Nanobody mutations against a Chloroflexota antibiotic biosynthesis monooxygenase

Target sequence: MAAQIVRVWGGFGTNDGVDRYCLEHFSNSVLPHLRSIDGFVEVKVMTRQSLGETEVVVATTWDSIESVKAFAGDDYEKAVVEPIVGQLLSRFDDRVAHFRVAVAASRAAT

Starting nanobody: QVQLQESGGGLVQPGGSLRLSCAASGTIFSEKAMGWYRQAPGKERELVASIDVGGLGMYAESVEGRFTISRDNVKNTLYLQMNSLKPEDTAMYYCRDFTTKSWGQGTQVTVSS

Computed backbone of the complex, before any changes:
Amino acid sequence: MAAQIVRVWGGFGTNDGVDRYCLEHFSNSVLPHLRSIDGFVEVKVMTRQSLGETEVVVATTWDSIESVKAFAGDDYEKAVVEPIVGQLLSRFDDRVAHFRVAVAASRAAT
Amino acid sequence: QVQLQESGGGLVQPGGSLRLSCAASGTIFSEKAMGWYRQAPGKERELVASIDVGGLGMYAESVEGRFTISRDNVKNTLYLQMNSLKPEDTAMYYCRDFTTKSWGQGTQVTVSS
Repeated sequence: MAAQIVRVWGGFGTNDGVDRYCLEHFSNSVLPHLRSIDGFVEVKVMTRQSLGETEVVVATTWDSIESVKAFAGDDYEKAVVEPIVGQLLSRFDDRVAHFRVAVAASRAAT
Repeated sequence: QVQLQESGGGLVQPGGSLRLSCAASGTIFSEKAMGWYRQAPGKERELVASIDVGGLGMYAESVEGRFTISRDNVKNTLYLQMNSLKPEDTAMYYCRDFTTKSWGQGTQVTVSS
């Protein structure tokens, strides 16, 4: 089986801007779009405080690079960013890192 | 046109609980992502919780672990269960779908010793 792919995108904003990204924009637009693509596996949206700003990182997991291309197009390293994001975040990635999953482990089932 | 009616607010002691309701009237409640907002005196409205069409709840850091958003698509009702309430949770609470620009009258939550 081909290894899963993790696509990592990030940005920075005020706490309010990042909250609106995560709660409003993500739930209303990003998540429905991701769920519509065959081969989408999961997403984690992560935040942390940075000096003077809040950082957000979106890590999406895919069954294959072909699934990523179905989401992002043939130039799949280009970020898929809706115009509203420029109103919510002060800066964000225009190119996206992709990682092949080499090891995945979880705690034992109970 | 969607109309939203909030209820369930009141006066409660710190550490107490309240359950807010938002009755929706309109054609397609089940197809809408929804949110709860709050506004304290002298502050801007803030989004505290959202829920997608599939029922996944998402929360602002200030309420995570204490508040639970849920929906009942049969009754066209959105809920906010608020536990471990603190004085800083005192605010007028509003529900909203993310596409409507109008606000209801809200329901007042007051947390005071």

The site lay on a helical part of the target, comprising Asp16, Asp19, Arg20, Cys22, Leu23, Glu24, Ser27, Asn28, Leu31 and Arg35. Nothing was measured: all structures and effects on binding were computed. The starting nanobody had no reliable placement on the target. Each round mutated the best design so far and was compared with it. Numbering is sequential along each chain, not by an antibody scheme.

Round 1. Asp52Glu, in CDR2, was predicted to strengthen binding. The nanobody now took a defined position, with Glu52 lying against the target's Ser27 and Leu31 and forming a salt bridge with its Arg35. The extra methylene probably helped the acid reach the arginine while adding packing surface. Glu52 was carried forward.

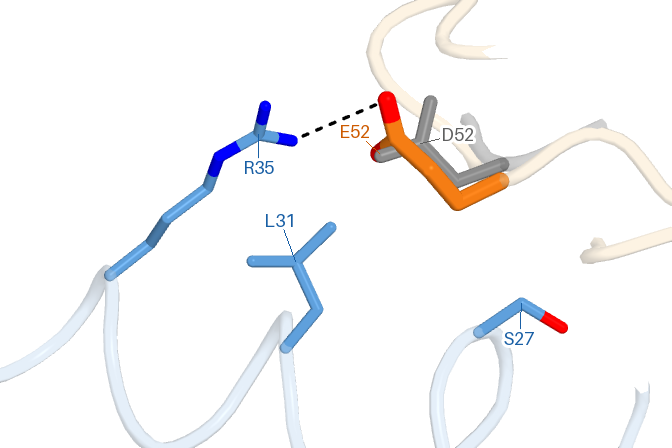
Asp52Glu beside target Ser27, Leu31 and Arg35, with the old side chain gray, the new one orange and target residues blue. In every panel, a dashed line is a polar contact in that particular model; the discussion ignores those that don't recur across predictions.

Round 2. Ser50Tyr/Gly54Ile/Tyr59His, all in CDR2, was computed to be highly unfavorable and was discarded. Ser50 had nestled against the target's Leu23 and hydrogen-bonded to its backbone, while Gly54 and Tyr59 only grazed target Arg35 and Leu23, respectively. The variant had no reliable placement. Tyrosine may have been too bulky for position 50, though the mutations were not separated.

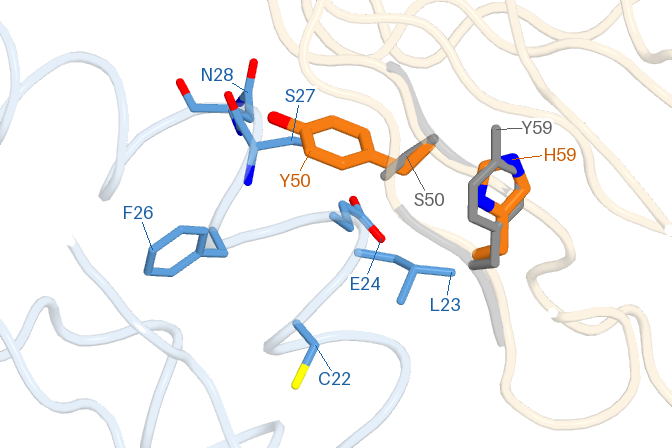
Ser50Tyr and Tyr59His overlaid on the earlier pose, near target Leu23, Glu24 and Ser27.

Round 3. Arg96Lys/Thr99Lys, in CDR3, left predicted binding about the same. Position 96 had no lasting target contact with either basic side chain, and Lys99 merely brushed the target's Asn28, where Thr99 had made no consistent contact. The pair was not kept.

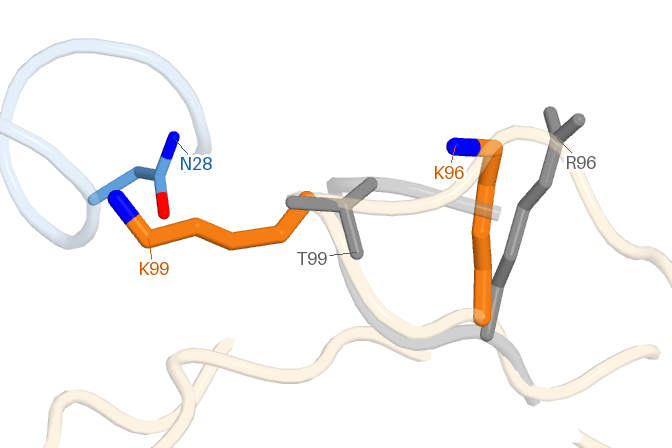
Arg96Lys and Thr99Lys with target Asn28.

Round 4. Ser50Pro/Tyr59Phe was predicted to weaken binding greatly. The model no longer settled on a pose. Proline lacks the hydroxyl with which Ser50 could bond to the backbone of target Leu23, and it can distort a strand. That seemed a likelier cause than the change at the peripheral Tyr59, but remained an inference. Both were dropped.

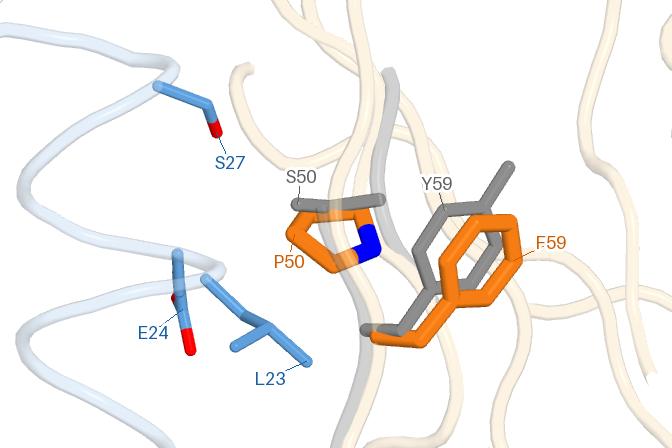
Ser50Pro and Tyr59Phe overlaid on the earlier pose, near target Leu23, Glu24 and Ser27.

Round 5. Glu52Asp/Lys101Glu was computed to be unfavorable and was set aside. Asp52 kept the salt bridge to target Arg35 and the packing on Leu31, but lost Ser27. CDR3 position 101 made no regular target contact before or after. The shorter acid may have covered the helix less well, although the charge reversal could also have contributed.

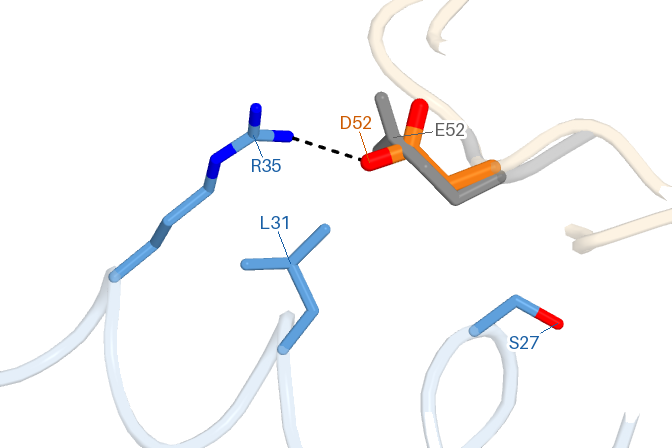
Glu52Asp with target Ser27, Leu31 and Arg35.

Round 6. Phe98Tyr alone was predicted to weaken binding sharply. Phe98, in CDR3, had rested against the target's Glu24 and Asn28, whereas the tyrosine variant could not be placed with confidence. Since the two differ only by a hydroxyl, the spot probably lacked room or a bonding partner for that group. Phe98 stayed.

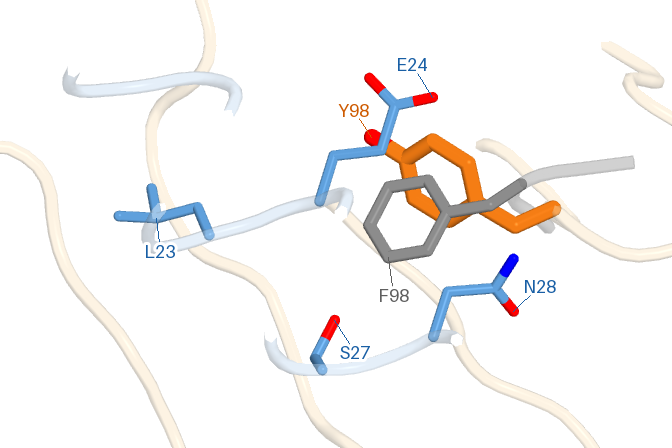
Phe98Tyr overlaid on the earlier pose, near target Glu24, Ser27 and Asn28.

Round 7. Lys32His/Thr99Lys was computed to be favorable and became the best design so far. CDR1 position 32 had no persistent target contact in either form, but Lys99 gained a hydrogen bond to the backbone of target Asn28. Elsewhere, the nanobody's framework Tyr37 gained a hydrogen bond, and its Arg96 a salt bridge, to target Glu24. Lys99 had brought no gain alongside Lys96 in round 3, so the benefit appeared to depend on the combination.

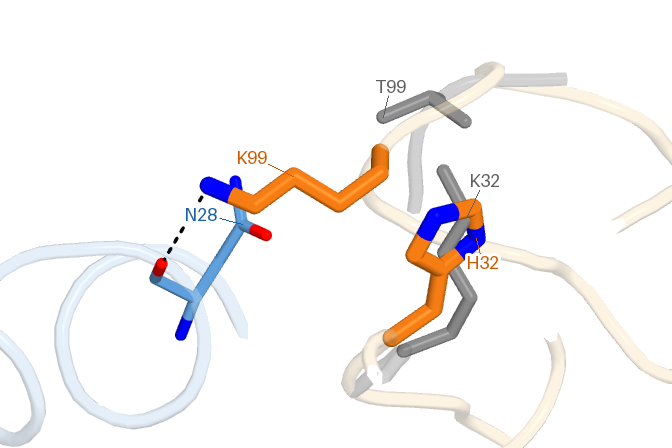
Lys32His and Thr99Lys with target Asn28.

Round 8. Glu52Val/Lys99Leu was predicted to weaken binding severely, and no dependable pose remained. Valine could not reproduce Glu52's salt bridge to target Arg35, and leucine's side chain could not replace Lys99 as a hydrogen-bond donor to the backbone of target Asn28. Either loss may have mattered, and neither mutation was retained.

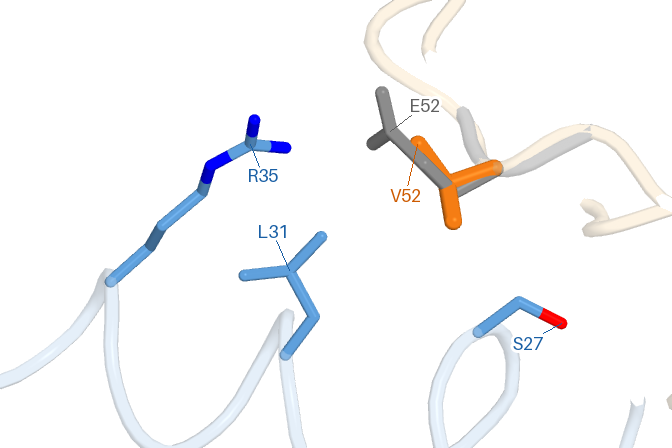
Glu52Val overlaid on the earlier pose, near target Ser27, Leu31 and Arg35.

Round 9. Leu56Pro, in CDR2, was computed to be very unfavorable and was rejected. Leu56 had only skimmed the target's Leu31, so that contact hardly explained why the variant had no clear placement. Proline may instead have altered the shape of the loop that presented Glu52.

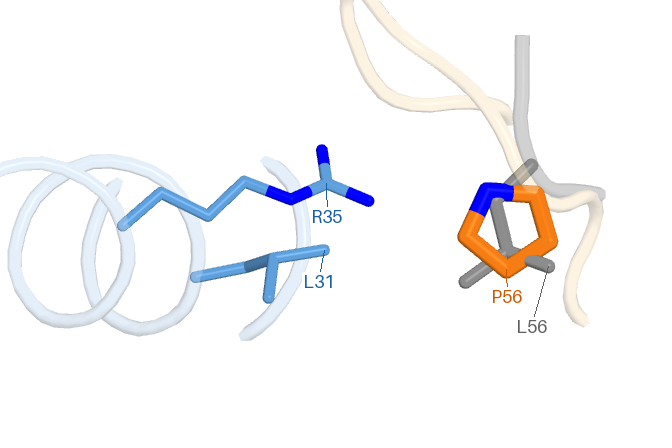
Leu56Pro overlaid on the earlier pose, near target Leu31 and Arg35.

Round 10. For Met58Trp, also in CDR2, the model predicted much weaker binding. Met58 had lain across the target's Leu23, Phe26 and Ser27, and with tryptophan the complex became uncertain. A flexible methionine can mold itself to a helix surface, which a large, rigid indole probably could not do here. Met58 was kept.

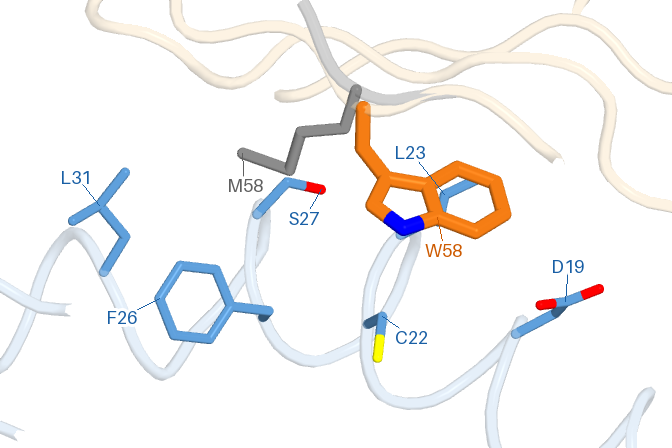
Met58Trp overlaid on the earlier pose, near target Leu23, Phe26 and Ser27.

Round 11. Phe98Leu was computed to be strongly unfavorable. The nanobody still had a pose, but Leu98 made only glancing contact with target Ser27 and Asn28, in place of the ring's packing on Glu24 and Asn28. Together with round 6, this suggested that the position needed a flat, nonpolar ring rather than just any hydrophobic group. Phe98 remained.

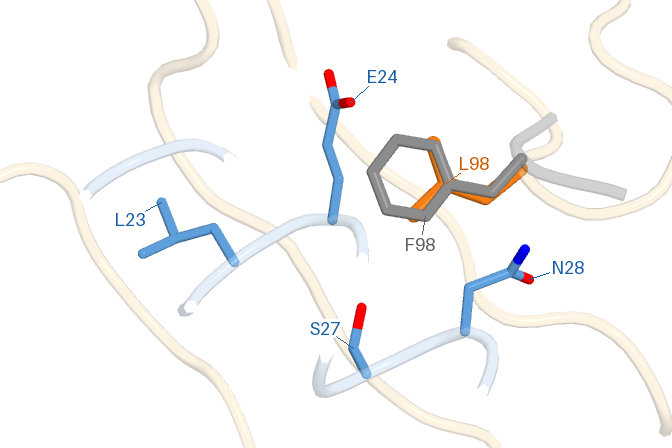
Phe98Leu with target Glu24, Ser27 and Asn28.

Round 12. Gly54Tyr/Lys99Ser was predicted to weaken binding and went no further. Tyr54 leaned on the target's Arg35, which glycine had scarcely reached. The short Ser99, however, only brushed target Asn28 and lost the hydrogen bond to its backbone. That loss may have outweighed the new packing, though neither mutation was tried alone.

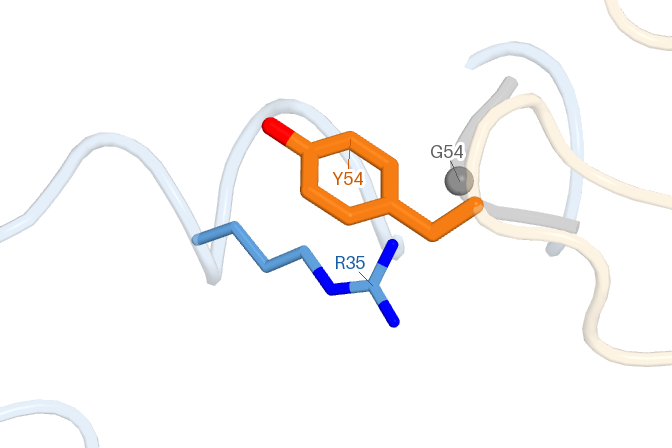
Gly54Tyr with target Arg35.

Round 13. Glu52Gln/Tyr59Ile was computed to be markedly unfavorable, leaving no trustworthy pose. Glutamine matches glutamate in length but lacks the charge for a salt bridge with target Arg35. Tyr59 had been only at the fringe of target Leu23, so the lost charge was the more obvious suspect, although an effect of Ile59 could not be excluded. Both were discarded.

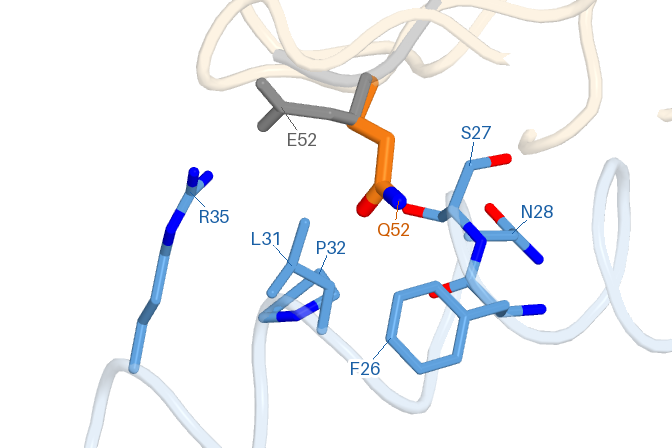
Glu52Gln overlaid on the earlier pose, near target Ser27, Leu31 and Arg35.

Round 14. A large drop in binding was predicted for Glu52Asp/Met58Leu, which was not adopted. Glu52 had spanned target Ser27, Leu31 and Arg35, and Met58 had covered target Leu23, Phe26 and Ser27. With both side chains shortened, the nanobody had no settled position. Aspartate had allowed a pose in round 5, so the branched Leu58 may have added to the damage.

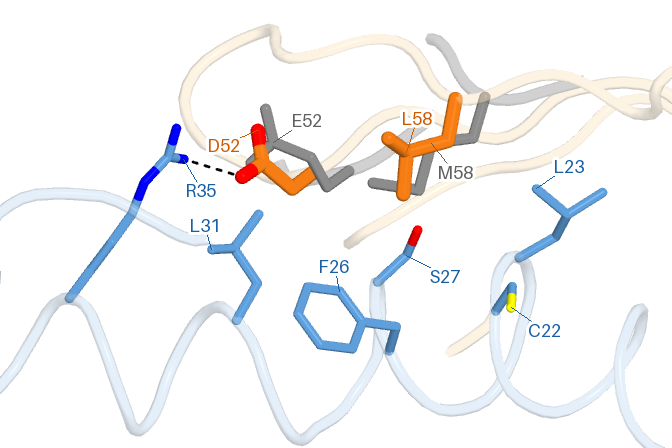
Glu52Asp and Met58Leu with target Leu23, Phe26, Ser27, Leu31 and Arg35.

Round 15. Gly54Glu/Arg96Lys/Lys99Phe was predicted to strengthen binding greatly, and all three were carried forward. Glu54 packed on the target's Arg35, more contact than glycine had made and a complementary charge, though no salt bridge appeared. Lys96 preserved the salt bridge to target Glu24 and also packed against it. Phe99 hydrogen-bonded to target Asn28 through its own backbone, replacing Lys99's bond, and the nanobody's Phe98 gained a similar backbone bond. CDR3 seemed to sit more closely on the helix, but no single mutation could be credited.

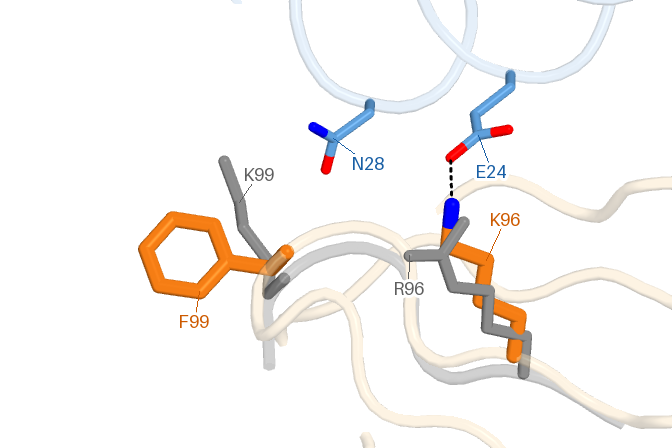
Arg96Lys and Lys99Phe with target Glu24 and Asn28.

Round 16. Glu52Arg/Lys96Thr was computed to be deeply unfavorable, and the variant could not be positioned reliably. It removed the nanobody's side of both salt bridges. Arg52 would bring a like charge toward target Arg35, while the short, neutral Thr96 could not pair with target Glu24 as lysine had. The best design so far stood.

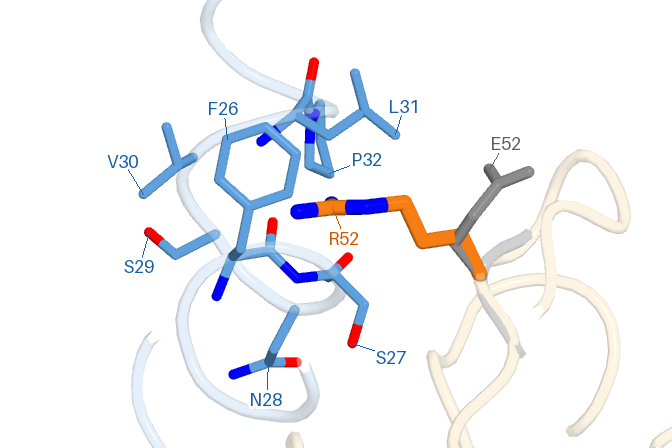
Glu52Arg overlaid on the earlier pose, near target Ser27, Asn28 and Leu31.

Round 17. Ser50Gln/Phe98Tyr/Phe99Trp was predicted to weaken binding substantially and was dropped. No clear pose emerged after enlarging Ser50, which had bonded to target Leu23, and both phenylalanines, whose backbones had bonded to target Asn28. Phe98Tyr had been enough to unsettle the pose in round 6, so little could be concluded about the other two.

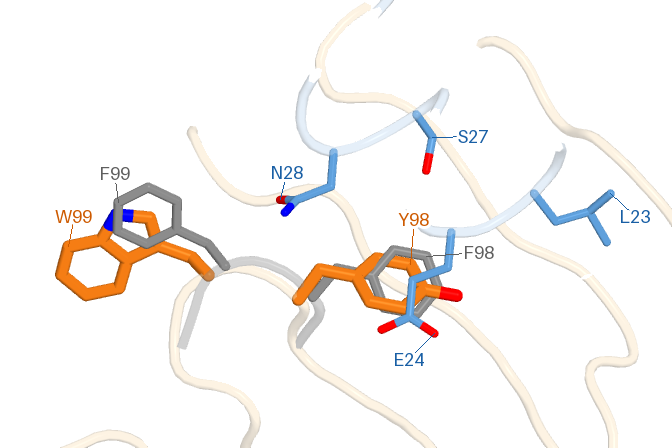
Phe98Tyr and Phe99Trp overlaid on the earlier pose, near target Glu24, Ser27 and Asn28.

Round 18. Glu52Asp/Lys96Arg/Phe99Thr was computed to be far less favorable and was not kept. Asp52 held the contacts with target Ser27, Leu31 and Arg35. Arg96 kept the salt bridge to target Glu24 but lost the packing, and Thr99 only grazed target Asn28. The nanobody also lost Phe98's backbone bond and Ala33's packing on that asparagine. The salt bridges were thus apparently insufficient without a close fit around Asn28.

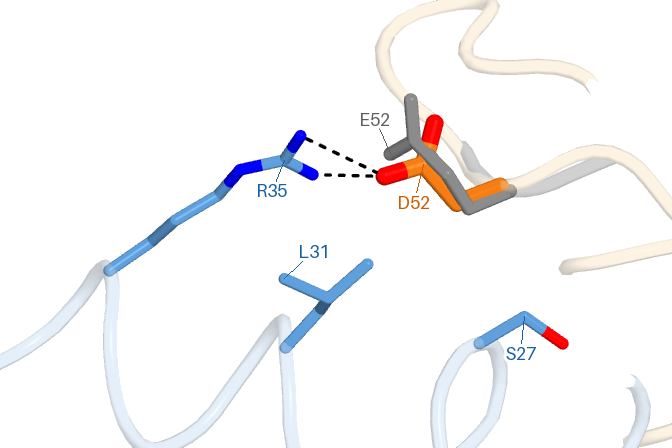
Glu52Asp with target Ser27, Leu31 and Arg35.

The best design overall came from round 15 and differed from the start by Lys32His/Asp52Glu/Gly54Glu/Arg96Lys/Thr99Phe. It had a confidently modelled interface and was predicted to bind far more strongly than the starting nanobody.

Final sequence: QVQLQESGGGLVQPGGSLRLSCAASGTIFSEHAMGWYRQAPGKERELVASIEVEGLGMYAESVEGRFTISRDNVKNTLYLQMNSLKPEDTAMYYCKDFFTKSWGQGTQVTVSS

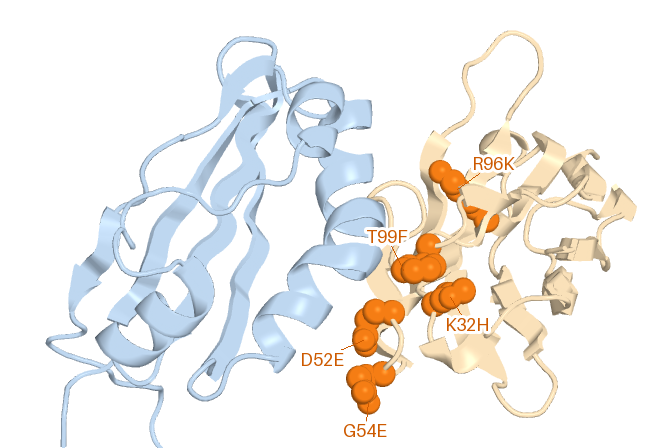
The final complex, with the target pale blue, the nanobody pale orange and side chains that differ from the start as orange spheres.

For this target, the predictions favored a binder that meets both charged ends of a helical patch and fits closely between them. Toward target Arg35, they favored an acid at nanobody position 52, preferably glutamate, with Glu54 packing alongside. Toward target Glu24, they favored a base at position 96, lysine in the best combination, supported by a hydrogen bond from Tyr37. Target Leu23 was met by the nanobody's small, hydrogen-bonding Ser50, framework Leu47 and flexible Met58. Around target Asn28, the preferred arrangement had the nanobody's Ala33 and Phe98 packing, with hydrogen bonds from the backbones of Phe98 and Phe99.

The clearest things to avoid, each computed to be unfavorable alone, were tyrosine or leucine at nanobody position 98, tryptophan at 58 and proline at 56. The predictions also went against replacing Ser50 or removing the charges at 52 and 96, though that evidence came only from combined mutations.